Shaping an antibody against a head-tail adaptor protein

The target is a head-tail adaptor protein from Coriobacteriia, or possibly one domain of it. The site is mostly strands, mixing charged side chains with tyrosines and small hydrophobic residues, plus an adjoining loop.

Target sequence: MRSSEYRDRFALVQTAYEVDEWGEQKPVESTVYEGYCKAVNLSGTEFWSAFEQKMESTMKFYCRWSRALEHLDTTKTKLVWRGREFDILSIDNIESRNFDCTIRAKAVE

Starting antibody Fv: VH: EVQLVQSGAEVKKPGESLKISCKGSGYDSLLGDISWVRQMPGKGLEWMGFINFYDGFINYAPSFQGQVTISADKSISTAYLQWSSLKASDTAMYYCARNALKDKYWIIQSWGQGTLVTVSS VL: DIQMTQSPSSLSASVGDRVTITCRASQSINKLLAWYQQKPGKAPKLLIYAASTLQSGVPSRFSGSGSGTDFTLTISSLQPEDFATYYCQQYLGVIDTFGQGTKVEIK

The predicted pose of the binder on its target:
């Protein structure tokens, strides 16, 4: 049940911390989810025209729901798409049906 | 480091079926995307399609849609390329290749050694 | 589909020569382009990704440039082991496309 419109790849990458030999924390990045999506720019109204120009780095990612998304700590997780990192703004499980979802994300500047 | 090992060379007759394999090993129990690439004798590389091991997502190049079947068995980290009825024009070297995340890009980083398929009457 | 056109289809060169190979996409692919080297009987080997980023272990005489639709692979001083066929490849989405290849031969 995968749409042929999912013509892009994305990953969710999480930063965790490990204690080194000196007792110091160091960041360790790991990919916690890889999937396929349809990526579209977030549309705005004319009221938000100037905001939309800055929000050109803000996108919606339509993808298949996965349980990996259900308890994701978005404060520690970046979305990676086409060589760019994004801060996750929201994850919608469309009508709580566990089929499709929408991830709204803003490019890291 | 992920290594891809393909099944051995095949000599077949037209009309026969064939299934060749690509087994992954290394750091990651999930192979990500495994692509198949055809190279006809003396010709360039042709991307045929891929399969994702995690969710079974498959995408074919238009010219290969309906001509071959791509599949996988994730329990043994193996991808397959399959013909129901071979033609002489299927004679080629077939590579599998792993498409994986590197520096925030999905690129083909690892290639199998190739499987030579010869179809002759 | 995005078509990738390489130029030239073949060239002859001597050890020490500077070699330039070009690749053109039928539409913009930003920097989502890779270069591969293939020697007879061997699988292709990744040289460059993201148009200009050198893969680990690849000699610095290889370089890539370009963005959008026009891309270039340059070998600054050709070595005996560089005689091979070179392919560009776009990876904008889930459908990949290779160029037709450029064979670099001994003059």

HC and LC mark the antibody's heavy and light chains, each numbered sequentially; residues without a prefix belong to the target. Every structure and outcome here is a computer's prediction, with no laboratory measurement behind it.

Q: HC K104, in CDR-H3, rests against V80, forms a salt bridge with E85 and pairs backbones with G83. What does the swap HC K104I do?

A: It ranks lower than the start, with no reliable placement of the antibody. Isoleucine's branching near the backbone may suit this loop poorly.

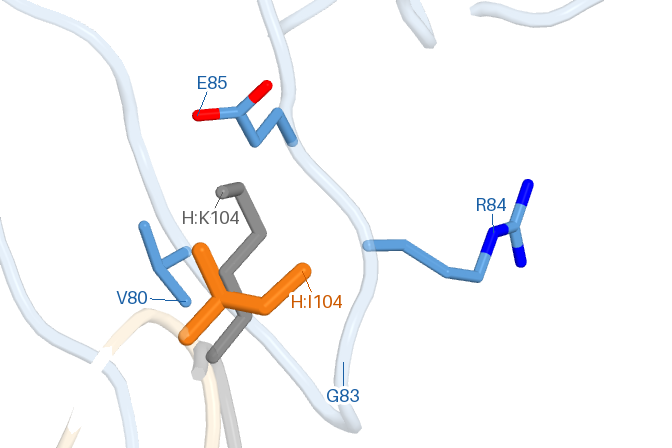
HC K104I beside V80, G83 and E85, with the old side chain gray, the new one orange and target residues blue. Only one of the repeated predictions is pictured each time, with dashes for its possible hydrogen bonds; only those that persist from model to model count as bonds in the text.

Q: LC L92 leans on R82 and hydrogen-bonds to it through the backbone. How does LC L92Y fare?

A: This is a predicted loss, and the binding geometry becomes uncertain. The ring may be too bulky beside R82.

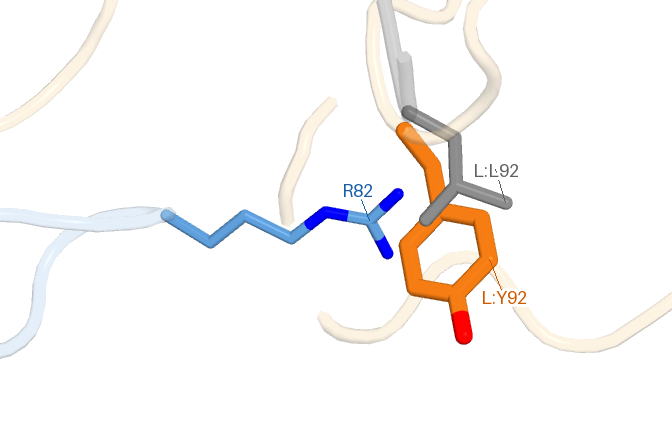
LC L92Y beside R82.

Q: HC F57 touches Y36, LC L32 touches R82, and LC V94 meets R7, D8 and Y36. What follows from HC F57L, LC L32Y and LC V94I together?

A: Computed binding goes down. Without a trustworthy structure, no single swap can be blamed.

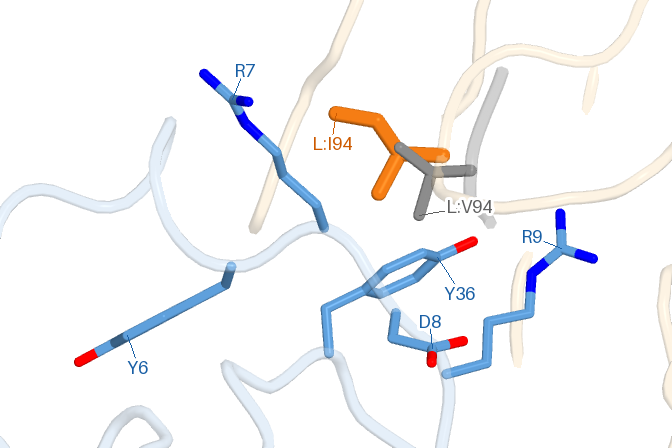
LC V94I among R7, D8, R9 and Y36.

Q: HC D33 makes a salt bridge with R9 and a hydrogen bond to Y36, which HC F57 also touches. HC Y105 covers R82 and G83. What about HC D33Y, HC F57A and HC Y105F?

A: The predicted loss is large, and no dependable pose emerges. Removing the acid facing R9 is a plausible cause, though untested alone. The start remains the running best.

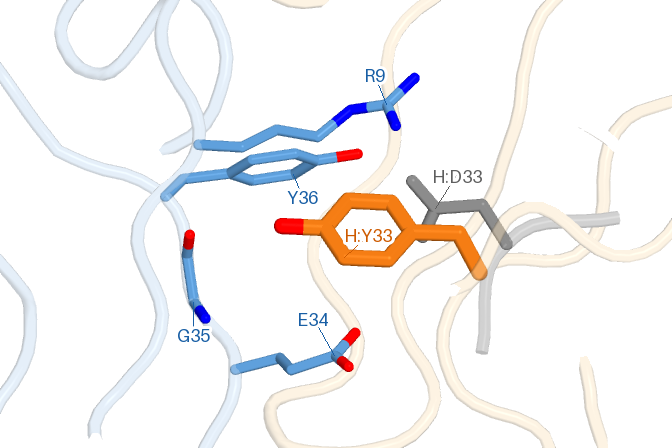
HC D33Y near R9, E34 and Y36.

Q: HC N99 only grazes R9. What happens with HC N99R?

A: It ranks higher and becomes the running best. The arginine puts a positive charge near positive R9, and LC G93 loses its backbone hydrogen bond to R9, so the contacts do not explain the gain.

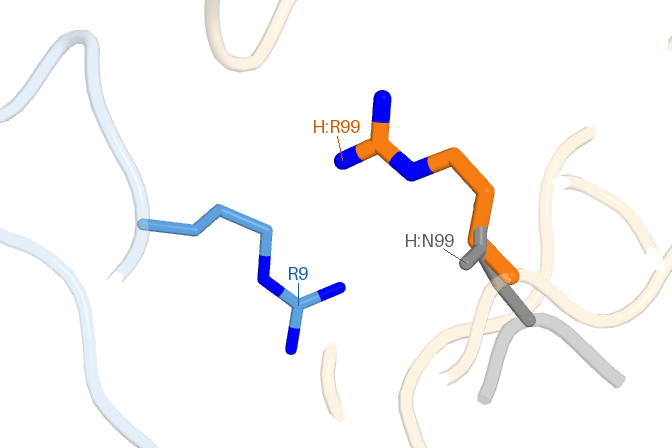
HC N99R beside R9.

Q: HC W106 lies across R9, F10, A11 and E34. Where does HC W106F lead?

A: The modelled interface improves, and the swap stays. Phenylalanine keeps those contacts, while HC L101 reaches A11 and E34, and HC D55 settles against Y33. The smaller ring may let neighbouring residues sit closer.

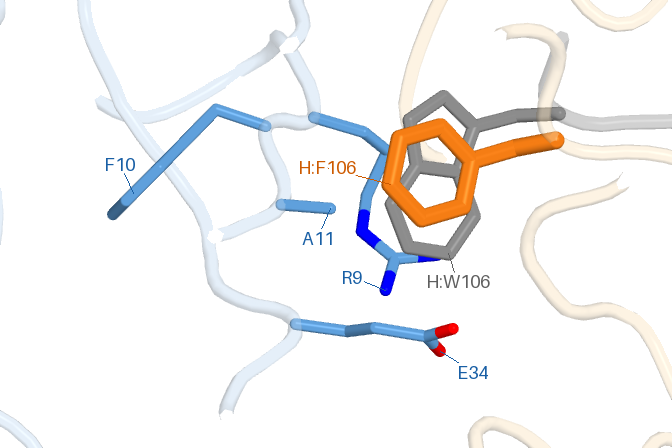
HC W106F over R9, F10, A11 and E34.

Q: HC Y54 contacts Y33 and E34, HC Y105 covers R82 and G83, and LC G93 skims R7 and R9. What do HC Y54A, HC Y105K and LC G93F bring?

A: A predicted loss, so they are dropped. LC F93 reaches R7, R9 and W48, but HC A54 lets go of the target and HC K105 merely brushes G83. Losing the tyrosine rings probably outweighs the added contact.

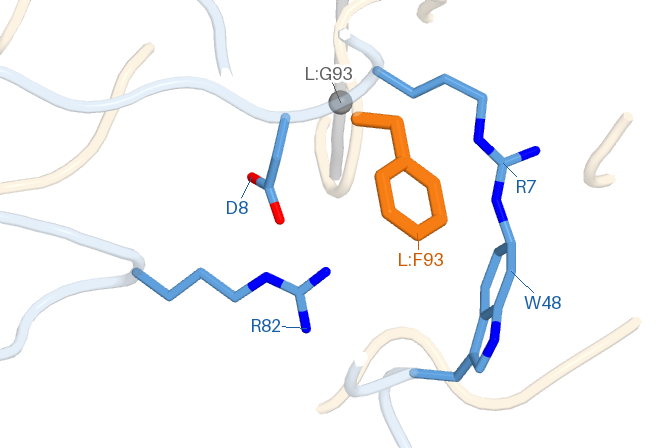
LC G93F near R7, D8, W48 and R82.

Q: HC K104 still meets V80, G83 and E85. What does HC K104L change?

A: The ranking hardly moves, and lysine stays. Leucine preserves the packing and backbone bond without the salt bridge, suggesting the charge is dispensable. Isoleucine's earlier loss may therefore reflect shape, though it came in a different background.

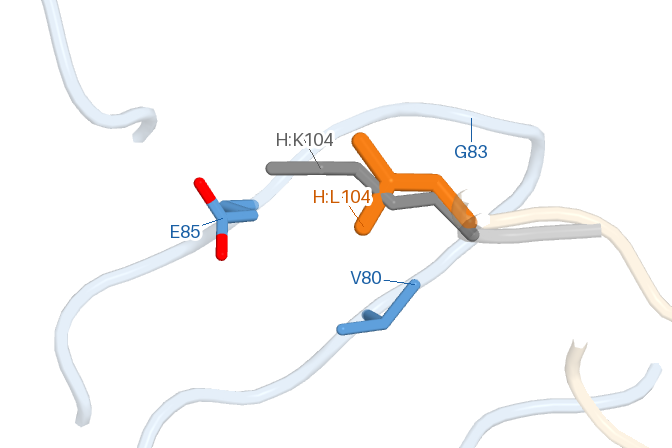
HC K104L beside V80, G83 and E85.

Q: HC D55 touches and hydrogen-bonds to Y33, while LC G93 skims R7 and R9. How do HC D55E and LC G93N fare?

A: Computed binding goes up, and both carry forward. HC E55 keeps the bond to Y33, while backbone hydrogen bonds return from LC N93 to R9 and LC L92 to R82. CDR-L3 may be better seated, but this round cannot separate the swaps.

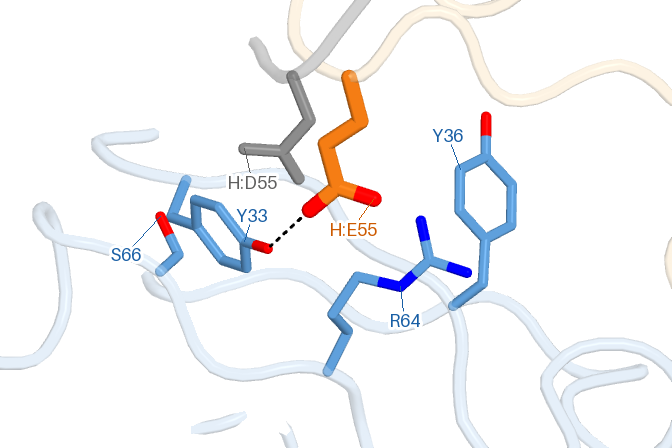
HC D55E near Y33 and Y36.

Q: HC F57 touches Y36, HC L101 touches A11, and LC N93 bonds to R9. What comes of HC F57V, HC L101F and LC N93W?

A: The design ranks about level, leaving the running best in place. HC V57 still meets Y36, and HC F101 spreads over A11, V13, T31, E34 and V80. LC W93 rests on R7 and D8, but the newly restored backbone bonds disappear. Gains and losses may cancel.

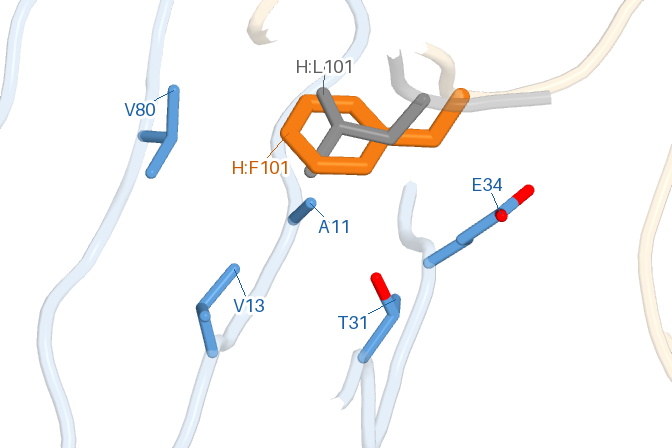
HC L101F among A11, V13, T31, E34 and V80.

Q: HC K104 retains its contacts with V80, G83 and E85. What about HC K104Y?

A: Computed binding holds steady, so lysine remains. Tyrosine keeps the packing and backbone bond and makes hydrogen bonds to E29, K78 and E85, perhaps only enough to repay stripping water from these charged groups.

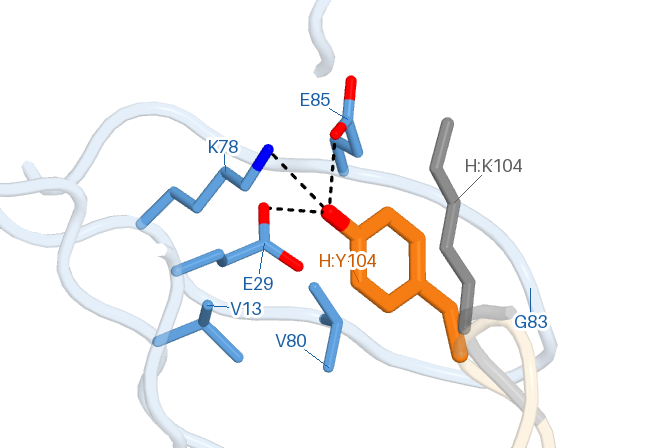
HC K104Y among E29, K78, V80, G83 and E85.

Q: HC F50 rests on Y36, HC R99 on R9, and HC F106 on R9, F10, A11 and E34. What follows from HC F50R, HC R99S and HC F106W?

A: The modelled interface deteriorates, and the swaps are discarded. HC R50 gives up Y36 and brings positive charge near R9, HC S99 scarcely reaches R9, and HC N52 loses its bond to Y36. Disturbing Y36 and removing earlier favorable swaps could both contribute.

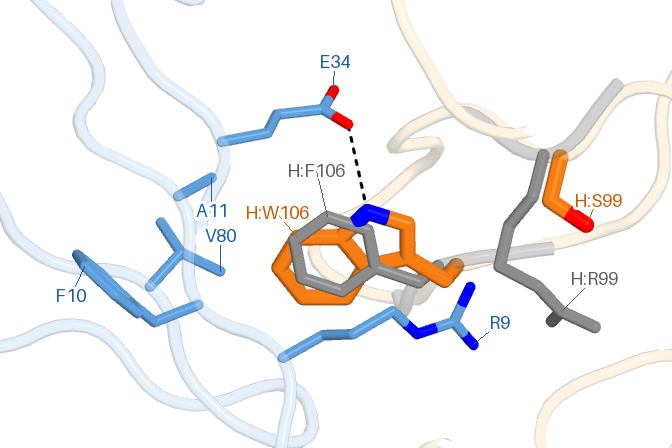
HC F106W and HC R99S near R9, F10, A11 and E34.

Q: HC K102 has no lasting contact with the target. What does HC K102I do?

A: It ranks much the same and is set aside. Isoleucine also stays clear of the target, which probably explains the indifference.

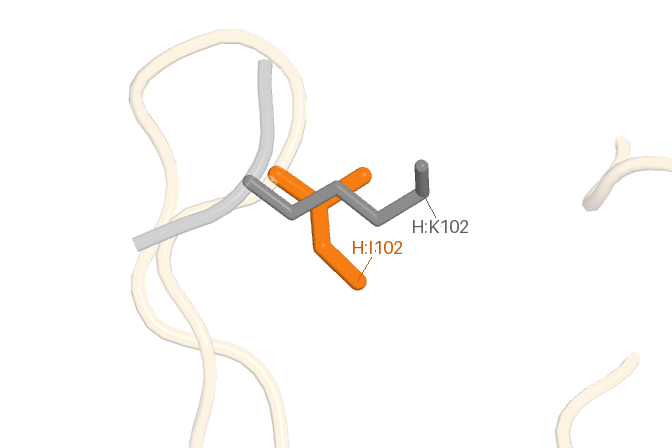
HC K102I, with no target residue close enough to draw.

Q: HC K102 and LC I95 lack steady contacts, while HC K104 meets V80, G83 and E85. How do HC K102I, HC K104Y and LC I95T fare together?

A: They give a predicted gain and a new running best. HC Y104 again bonds to E29, K78 and E85, and LC T95 adds a hydrogen bond to R7. Each HC swap is neutral alone, which points to the threonine, either by itself or in combination with them.

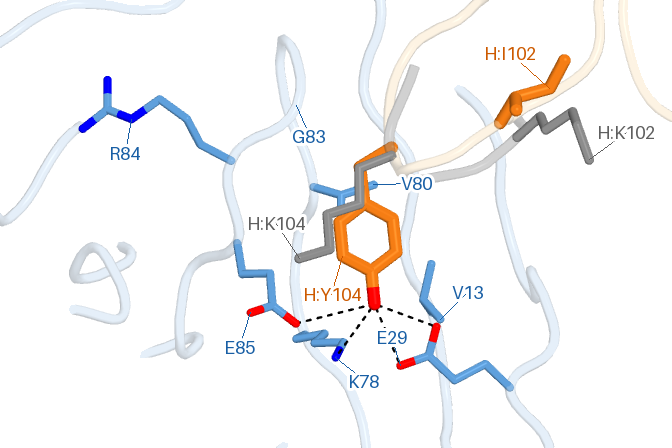
HC K104Y and HC K102I, shown with E29, K78, V80, G83 and E85.

Q: HC L101 now leans on V80. What happens with HC L101M?

A: Computed binding is essentially unchanged, and leucine stays. Methionine touches V13 instead, apparently trading one hydrophobic contact for another.

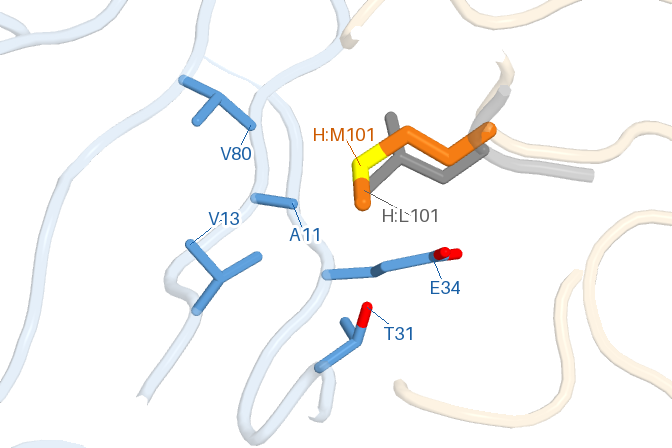
HC L101M near A11, V13 and V80.

Q: HC G56 makes no steady contact, and HC D103 just brushes G83. What do HC G56S and HC D103G bring?

A: The round is a tie, and neither is kept. Their contacts are unchanged, suggesting both positions are peripheral.

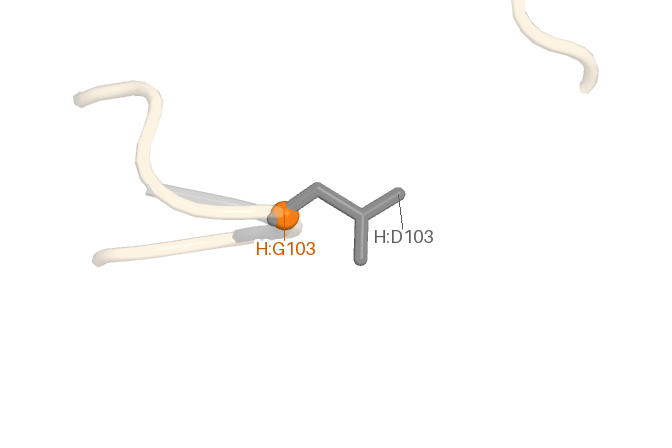
HC D103G, with no target residue close enough to draw.

The overall best carries HC D55E, HC N99R, HC K102I, HC K104Y, HC W106F, LC G93N and LC I95T. It ranks far higher than the start, and its interface is confidently predicted.

Final sequence: VH: EVQLVQSGAEVKKPGESLKISCKGSGYDSLLGDISWVRQMPGKGLEWMGFINFYEGFINYAPSFQGQVTISADKSISTAYLQWSSLKASDTAMYYCARRALIDYYFIIQSWGQGTLVTVSS VL: DIQMTQSPSSLSASVGDRVTITCRASQSINKLLAWYQQKPGKAPKLLIYAASTLQSGVPSRFSGSGSGTDFTLTISSLQPEDFATYYCQQYLNVTDTFGQGTKVEIK

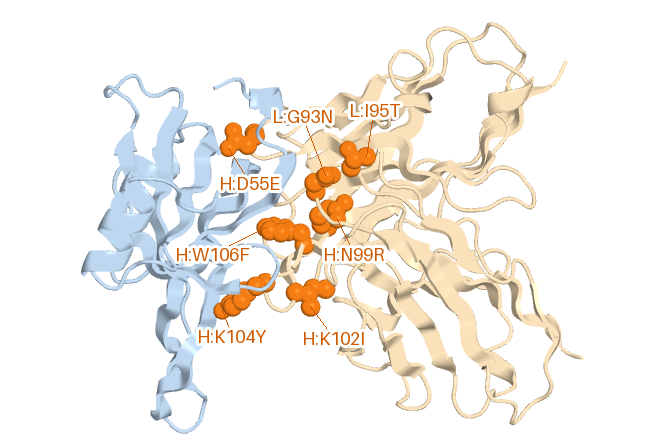
The final complex, with the target pale blue, the antibody pale orange and changed side chains as orange spheres.

What does this target want from a binder? Around R9, the predictions favor phenylalanine over tryptophan at HC 106 and, for unclear reasons, arginine at HC 99, with acidic HC D33 supplying the salt bridge. Y33 and Y36 are met by aromatic HC F50, HC Y54 and HC F57, with hydrogen bonds from HC N52 and HC E55. Near V80 and G83, HC 104 accepts lysine, leucine or tyrosine, all preserving the backbone pairing, while HC Y105 and LC L32 cover R82.

In CDR-L3, the predictions favor backbone bonds from LC L92, LC N93 and LC V94 to the target's arginines, plus a small polar side chain at LC 95. They argue against isoleucine at HC 104 and tyrosine at LC 92. Less certainly, since these swaps come only in groups, they also discourage removing the acid at HC 33 or the rings at HC 50, HC 54 and HC 105.